# Fitting a minibinder to a Streptomyces anti-sigma factor antagonist

How can a small protein cover exposed hydrocarbon while satisfying the polar groups beside it? This site on a Streptomyces anti-sigma factor antagonist poses that problem, mixing valine, leucine and phenylalanine with acidic side chains and accessible backbone.

The target sequence: MTFIPNPCELRGVHDLPDCTLIALPAEIDFCNAGLLYPLIMSAVTARSDRLRLLVLDLTGTDFMDSQGVRLVEDVRRGLHPRTRIRVVTAPEGVTRRVLELTGARRDVPVYDNLAEALES

The starting minibinder, 83 residues long: SLEWLFQLPDDQTPPEIARLTFRVFREIAERVLRNPDPSNEELREVIRVGRHALLVVLRQPDPSRSQVQYIFRVWDAAYARLR

Predicted starting complex, target first:
């Protein structure tokens, strides 16, 4: 079995009314966080200042180091003030616990599933 | 040598092994980061064992916030010095 992993790309970008949904890779660390930031911000900037919600989908992200947490915080700081950020993680996953234990949840709301993140 | 701790599966680690794993990680990190000129191989080792230590900590019933924060500080220091 042969793979060609591409850890430096977004898994998907979906533009919904007033919302952009961005799925992140399986691992976010020192090697790719700096490359992911401009990809995320490019997708957001393409929507201009009319975007009201950015949802980062980390349900497929199985690992995050300190640079991964920094990526989430940097994206939050880079958004237009009218654009809210919400994060979705698997409820019992490594990424959820990382965000809780680093205190990142104080600034970025974390949800159990996409439906909750889109409804709130 | 306690390097074998970092070769064990990181899931379902008994609490006493988890505490030992973190303590050994801290000793390795302190030794490498005290060196004013550590090799890239030493820095990568600290990063690698730090990943294992994080997974062990996070899978405990009551993960320690201070241990996670320490691991993150070690990573930041190691990444800053890596060439």
């Amino acid at each position: 079995m042969t793979f060609i992993p591409n850890p430096c790309e977004l898994r998907g970008v979906h533009d919904l009314p007033d919302c952009t949904l961005i799925a992140l890779p399986a691992e976010i660390d020192f090697c790719n966080a700096g490359l992911l930031y401009p990809l995320i911000m490019s997708a957001v900037t393409a929507r201009s200042d009319r975007l009201r919600l950015l949802v980062l989908d980390l349900t497929g992200t199985d690992f995050m180091d300190s640079q991964g947490v920094r990526l989430v915080e940097d994206v939050r700081r880079g958004l237009h003030p009218r654009t809210r950020i919400r994060v979705v993680t698997a409820p019992e996953g490594v990424t959820r616990r990382v965000l809780e234990l680093t205190g990142a949840r104080r600034d970025v709301p974390v949800y159990d599933n996409l439906a909750e993140a889109l409804e709130s | 040598s306690l390097e074998w701790l970092f070769q064990l599966p990181d899931d379902q680690t008994p609490p006493e092994i988890a505490r030992l794993t973190f303590r050994v990680f801290r000793e390795i990190a302190e030794r490498v980061l005290r060196n004013p000129d550590p090799s890239n191989e030493e820095l990568r080792e600290v990063i690698r064992v730090g990943r294992h230590a994080l997974l062990v900590v996070l899978r405990q019933p009551d993960p320690s916030r201070s241990q996670v924060q320490y691991i993150f500080r070690v990573w930041d220091a190691a990444y800053a010095r890596l060439r």

Every structure and outcome here is computed rather than measured. Each mutant is compared with the parent sequence, the best design so far, and its substitutions are kept only if it ranks higher. Residues belong to the binder unless marked as the target's.

## R65Y and Y79W

Q: On helix 4, R65 hydrogen-bonds to the backbone of target E100 and L101, while Y79 touches target F30 and Q67 and bonds to target D65. What do R65Y and Y79W do?

A: Together they are predicted to be tolerated. Y65 rests on target L101, and W79 on target F30 and C31. The old hydrogen bonds disappear, perhaps offset by one from W75 to target D65.

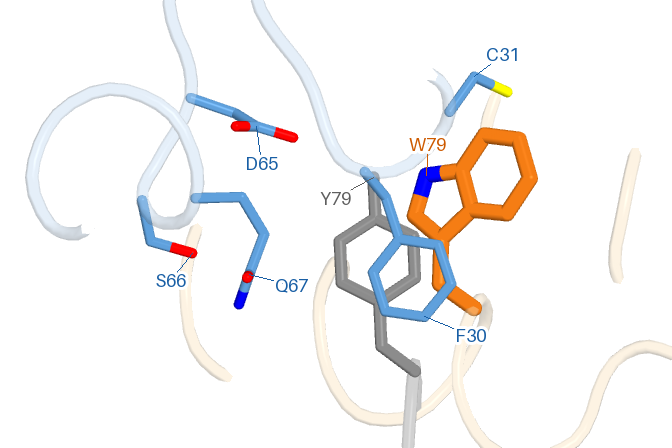
Y79W near target F30, C31 and D65, with the old side chain gray, the new one orange and target residues blue. Dashes in these pictures mark polar contacts in a single prediction; the text counts only contacts that most of the models share.

## P63W and V68L

Q: Loop residue P63 and helix 4's V68 both touch target L101. How does enlarging them through P63W and V68L work out?

A: The mutant is predicted to bind worse. Its placement is uncertain, so crowding around target L101 is only a possible explanation.

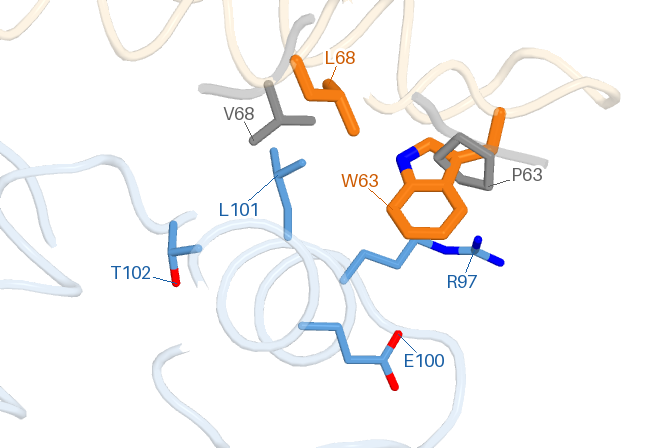
V68L and P63W near target E100, L101 and T102.

## L55I and L58W

Q: On helix 3, L55 and L58 lie against target V94, and L58 also meets target R97. What follows from L55I with L58W?

A: Predicted binding is far weaker, and no reliable complex emerges. Tryptophan may be too bulky, though isoleucine's branching could also matter.

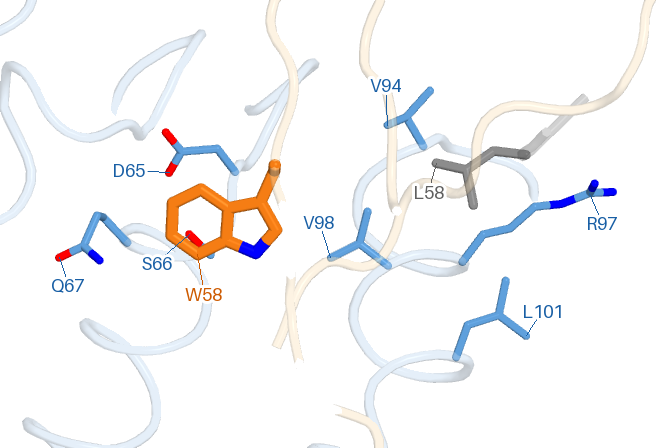
L58W overlaid on the parent's pose, near target V94, R97 and V98.

## L58I and Y79W

Q: Suppose L58, against target V94 and R97, becomes isoleucine, while Y79, against target F30, becomes tryptophan. What then?

A: The predicted effect is neutral. I58 keeps leucine's partners and adds target V98, while W79 meets target F30 and C31. Similar size and hydrophobicity probably let isoleucine stand in.

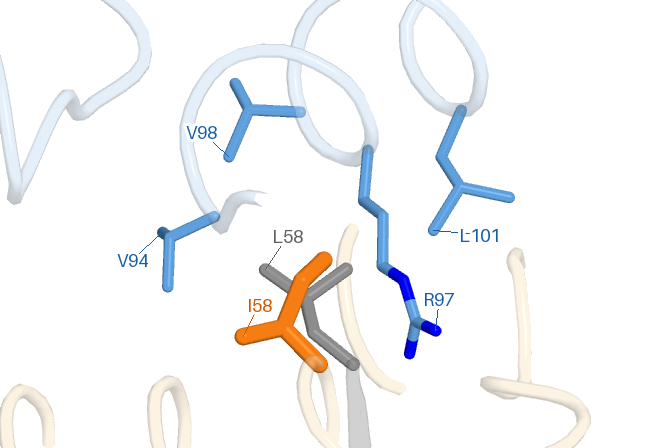
L58I beside target V94, R97 and V98.

## R65W and V68H

Q: R65 and V68 both lean on target L101. What happens when R65W and V68H put rings there?

A: The pair is predicted to be severely damaging. No dependable geometry is available, but polar histidine may suit a leucine neighbor poorly, or tryptophan may crowd it.

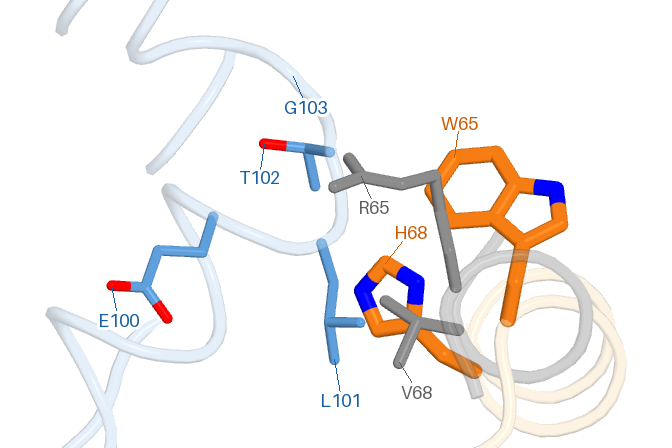
R65W and V68H beside target E100, L101 and T102.

## R51Y

Q: R51, on helix 3, forms a salt bridge with target E27 and lies against target F63. How does R51Y compare?

A: It underperforms badly in silico, with no settled placement. Tyrosine offers a packing surface but no positive charge, suggesting that the salt bridge matters.

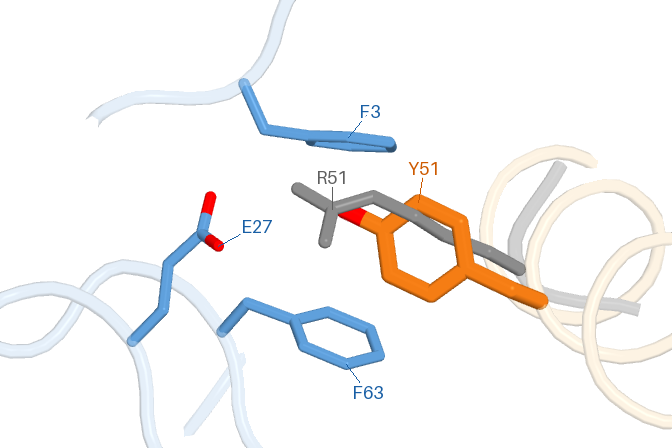
R51Y near target F3, E27 and F63.

## Y79H

Q: Y79 contacts target F30, D65 and Q67. What does the smaller ring of Y79H change?

A: Predicted binding is about the same. H79 retains only target F30, while W75 gains a hydrogen bond to target D65. Tyrosine's hydroxyl appears dispensable.

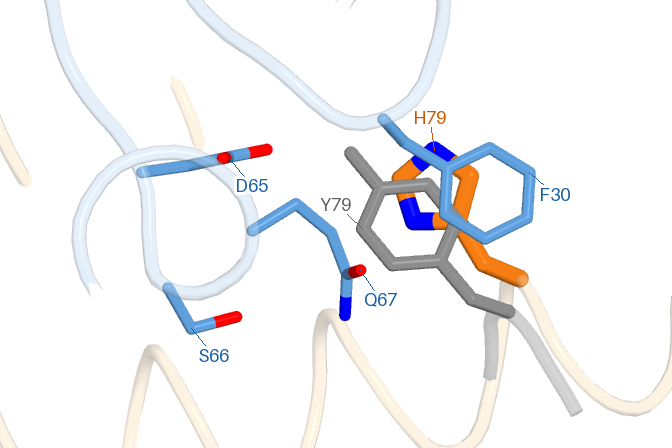
Y79H near target F30, D65 and Q67.

## L58Q and D76S

Q: L58 covers target V94, and helix 4's D76 hydrogen-bonds to target S66. Where do L58Q and D76S lead?

A: The predicted effect is strongly negative, and the complex is poorly defined. Glutamine's amide may be costly to bury, but shortening D76 could also contribute.

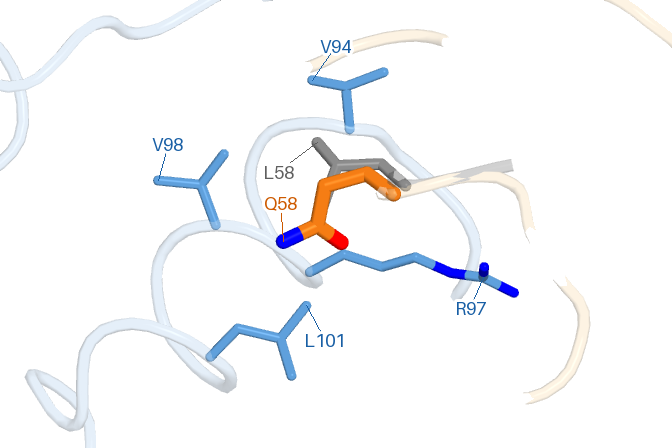
L58Q overlaid on the parent's pose, near target V94, R97 and V98.

## L58I and V68M

Q: L58 meets target V94 and R97, and V68 meets target L101. How do L58I and V68M fare together?

A: They are predicted to be tolerated. I58 adds target V98 and M68 adds target T102, while R65 loses its bond to target E100. The gains and the loss may cancel.

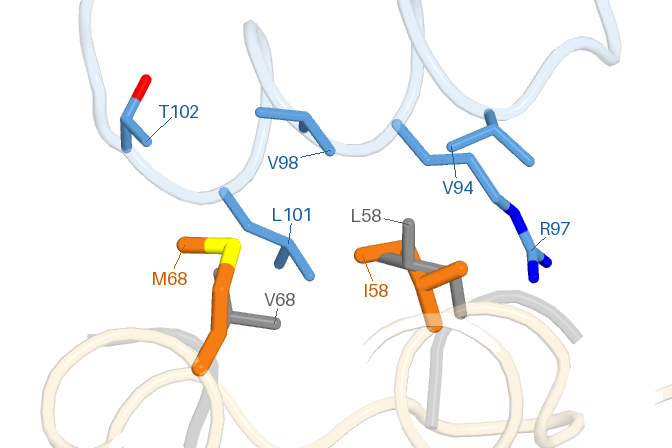
L58I and V68M near target V94, V98, L101 and T102.

## R51F and Y79E

Q: R51 pairs with target E27, and Y79 bonds to target D65. What comes of shifting the charge through R51F and Y79E?

A: The mutant is predicted to bind far worse and has no trustworthy pose. Losing the salt bridge is a likely cause, and E79 might also repel target D65.

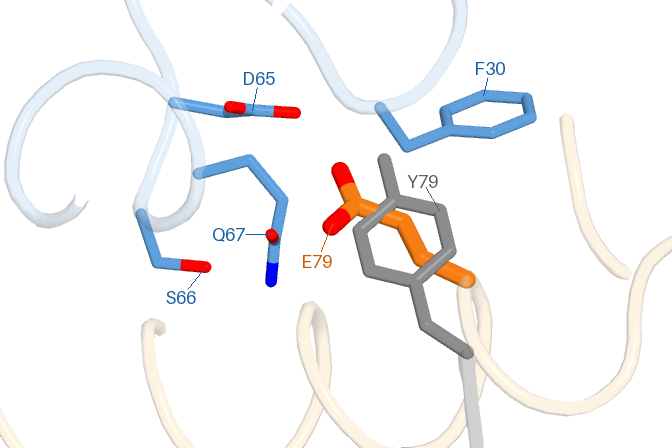
Y79E near target F30, D65 and Q67.

## W75Y and Y79D

Q: On helix 4, W75 covers target F63 and D65, a turn from Y79 on target F30. What about W75Y with Y79D?

A: Predicted binding barely moves. Y75 keeps target D65, D79 keeps target F30, and I47 also reaches that phenylalanine. An acid at 79 can evidently be accommodated, which points toward R51F in the previous mutant.

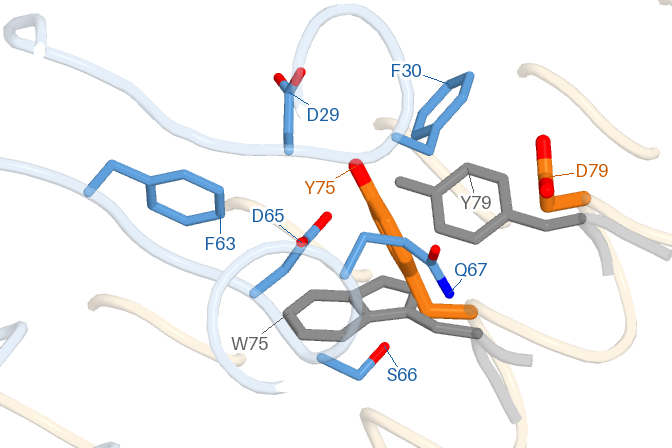
W75Y and Y79D near target F30, F63 and D65.

## R51F and L58F

Q: R51 engages target E27 and F63, and L58 engages target V94 and R97. What if both become phenylalanine?

A: The predicted effect is sharply negative. Contacts cannot be assigned reliably, and since losing arginine may suffice, this says little about L58F itself.

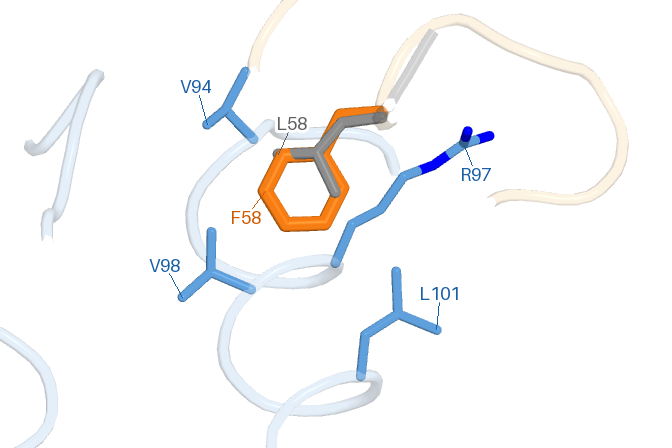
L58F overlaid on the parent's pose, near target V94, R97 and V98.

## F72A

Q: F72, on helix 4, sits among target D65, S66, V69, V98 and T102. What does trimming it through F72A do?

A: Predicted binding is weaker, and the binder's position becomes uncertain. A methyl group probably leaves too much space unfilled.

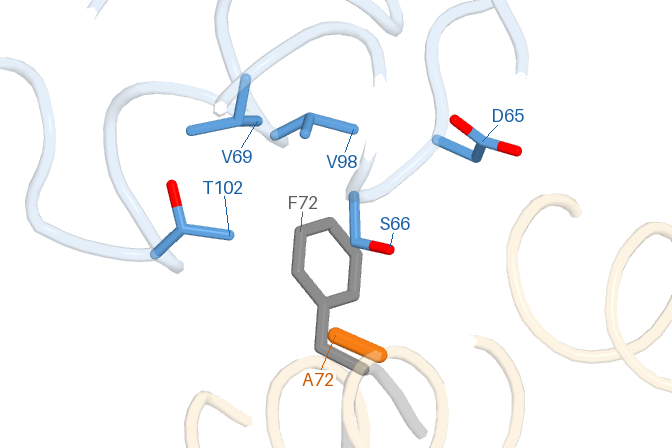
F72A amid target S66, V69, V98 and T102.

## F72M

Q: And if the same ring, between target S66, V69 and V98, gives way to methionine?

A: F72M is predicted to be highly advantageous and enters the parent sequence. M72 touches target S66, V98 and T102, and Q69 gains a hydrogen bond to the backbone of target L101. Despite having fewer partners, a flexible hydrophobic chain may fit more comfortably than a rigid ring.

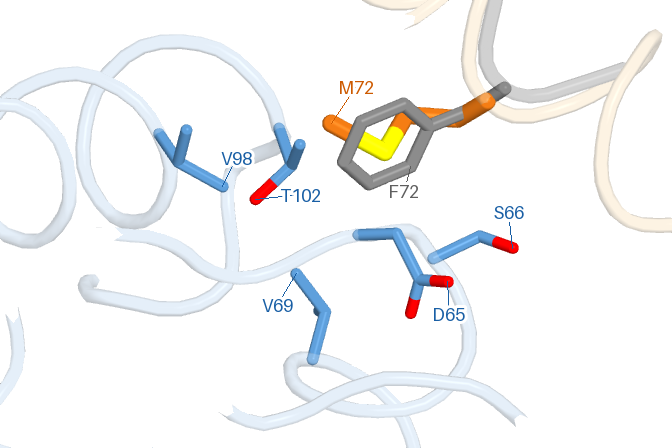
F72M amid target S66, V69, V98 and T102.

## H52K and Q69M

Q: Helix 3's H52 has no lasting target contact, while helix 4's Q69 now bonds to target L101. What do H52K and Q69M bring?

A: The mutant greatly underperforms in silico. K52 finds no stable partner, M69 touches target T102, and R65 releases target E100. Losing glutamine's hydrogen bond is a plausible cause, although H52K cannot be excluded.

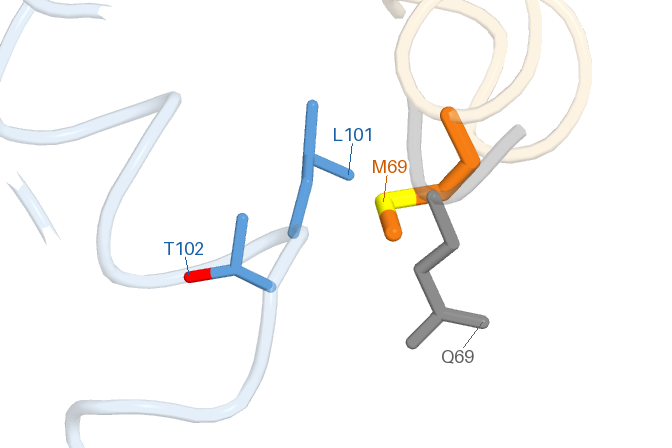
Q69M beside target L101 and T102.

## R51I and R65L

Q: R51 pairs with target E27, and R65 bonds to the backbone of target E100 and L101. How do the aliphatic replacements R51I and R65L perform?

A: Predicted binding is much weaker, with no convincing arrangement. Neither side chain can make those polar interactions, which probably explains the drop.

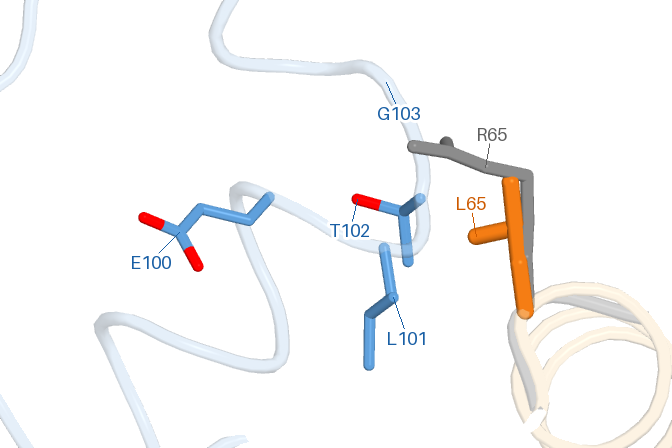
R65L overlaid on the parent's pose, near target E100 and L101.

## R65N

Q: R65 reaches target E100 and L101 with a long polar side chain. What happens with the shorter one of R65N?

A: The predicted effect is negative. N65 touches target L101 but makes neither backbone bond. Tyrosine also lacks them in a tolerated earlier pair, so reduced packing surface may contribute.

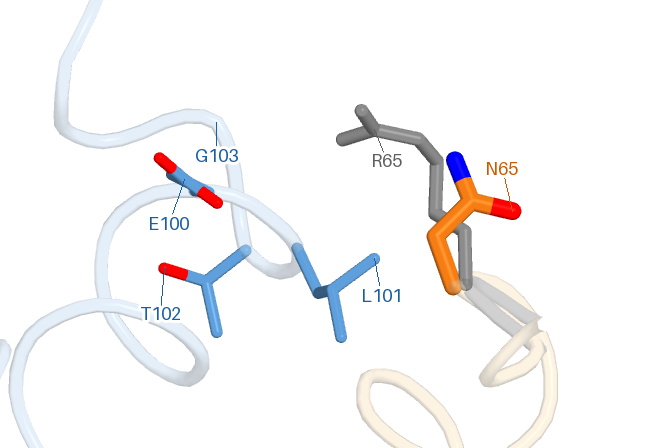
R65N beside target E100, L101 and T102.

## L2Y and D10P

Q: Neither helix 1's L2 nor loop residue D10 consistently touches the target. What is the effect of L2Y with D10P?

A: The mutant outperforms the parent sequence in silico, and both substitutions are kept. Neither new residue engages the target, so contacts do not explain the gain. Proline might stiffen the loop.

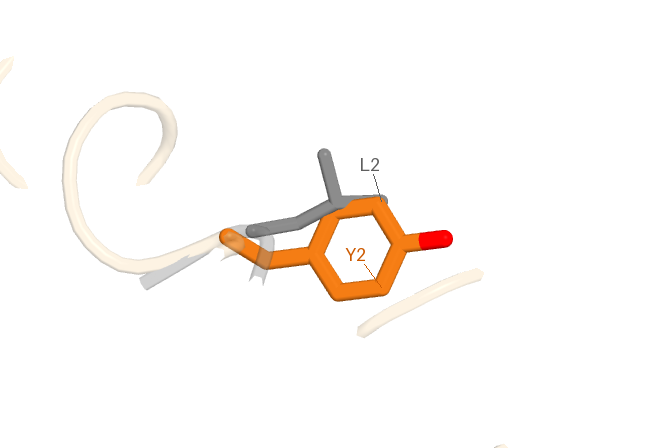
L2Y, with no target residue near enough to draw.

## R44F and G50A

Q: R44 and G50, on helix 3, also lack regular target partners. How do R44F and G50A compare?

A: This mutant is predicted to bind better, and both carry forward. Neither makes a steady target contact, but L54 now reaches target V98. Alanine may stabilize the helix, though the two contributions cannot be separated.

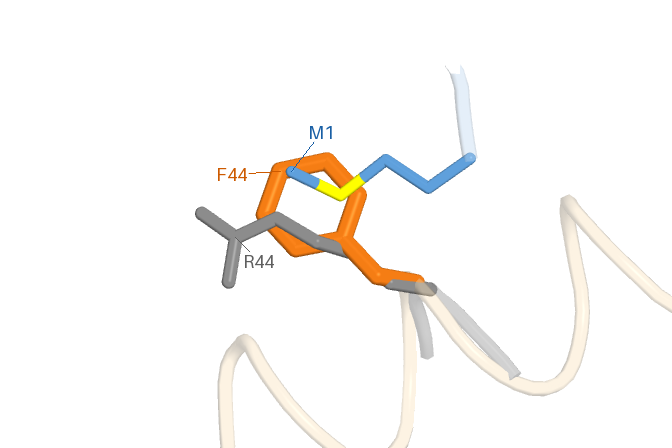
R44F with target M1.

## What this target wants

The best design combines L2Y, D10P, R44F, G50A and F72M. It is predicted to bind far better than the start, with a confidently modelled interface.

Its sequence: SYEWLFQLPPDQTPPEIARLTFRVFREIAERVLRNPDPSNEELFEVIRVARHALLVVLRQPDPSRSQVQYIMRVWDAAYARLR

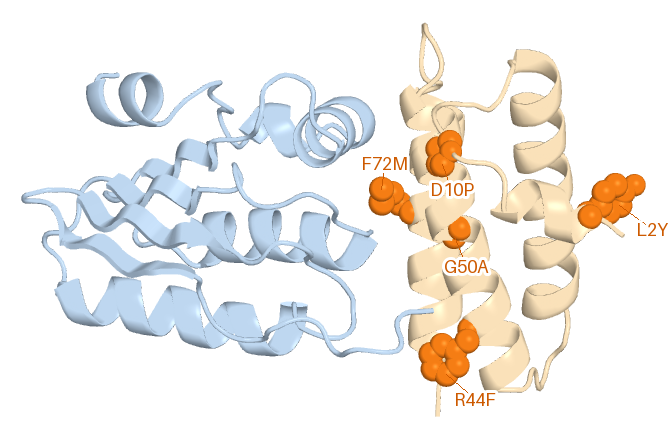
The final complex, with the target pale blue, the binder pale orange and changed side chains as orange spheres.

On helix 3, the predictions favor arginine at 51, facing target E27, and aliphatic residues at 54, 55 and 58, covering target V94 and V98. Leucine or isoleucine suits 58.

On helix 4, they favor methionine at 72 over phenylalanine, and phenylalanine over alanine. Around target L101, they support R65 and Q69 for backbone hydrogen bonds, with loop residue P63 and valine or methionine at 68 for packing. An aromatic residue at 75 covers target D65, and D76 bonds to target S66 and Q67. Position 79 is permissive, and positions outside the interface can also help.

The predictions argue against removing the charge at 51, alanine at 72 and asparagine at 65. Aromatic or polar residues at 58, and the tested replacements at 63 and 69, also look unfavorable, though that evidence comes only from paired substitutions.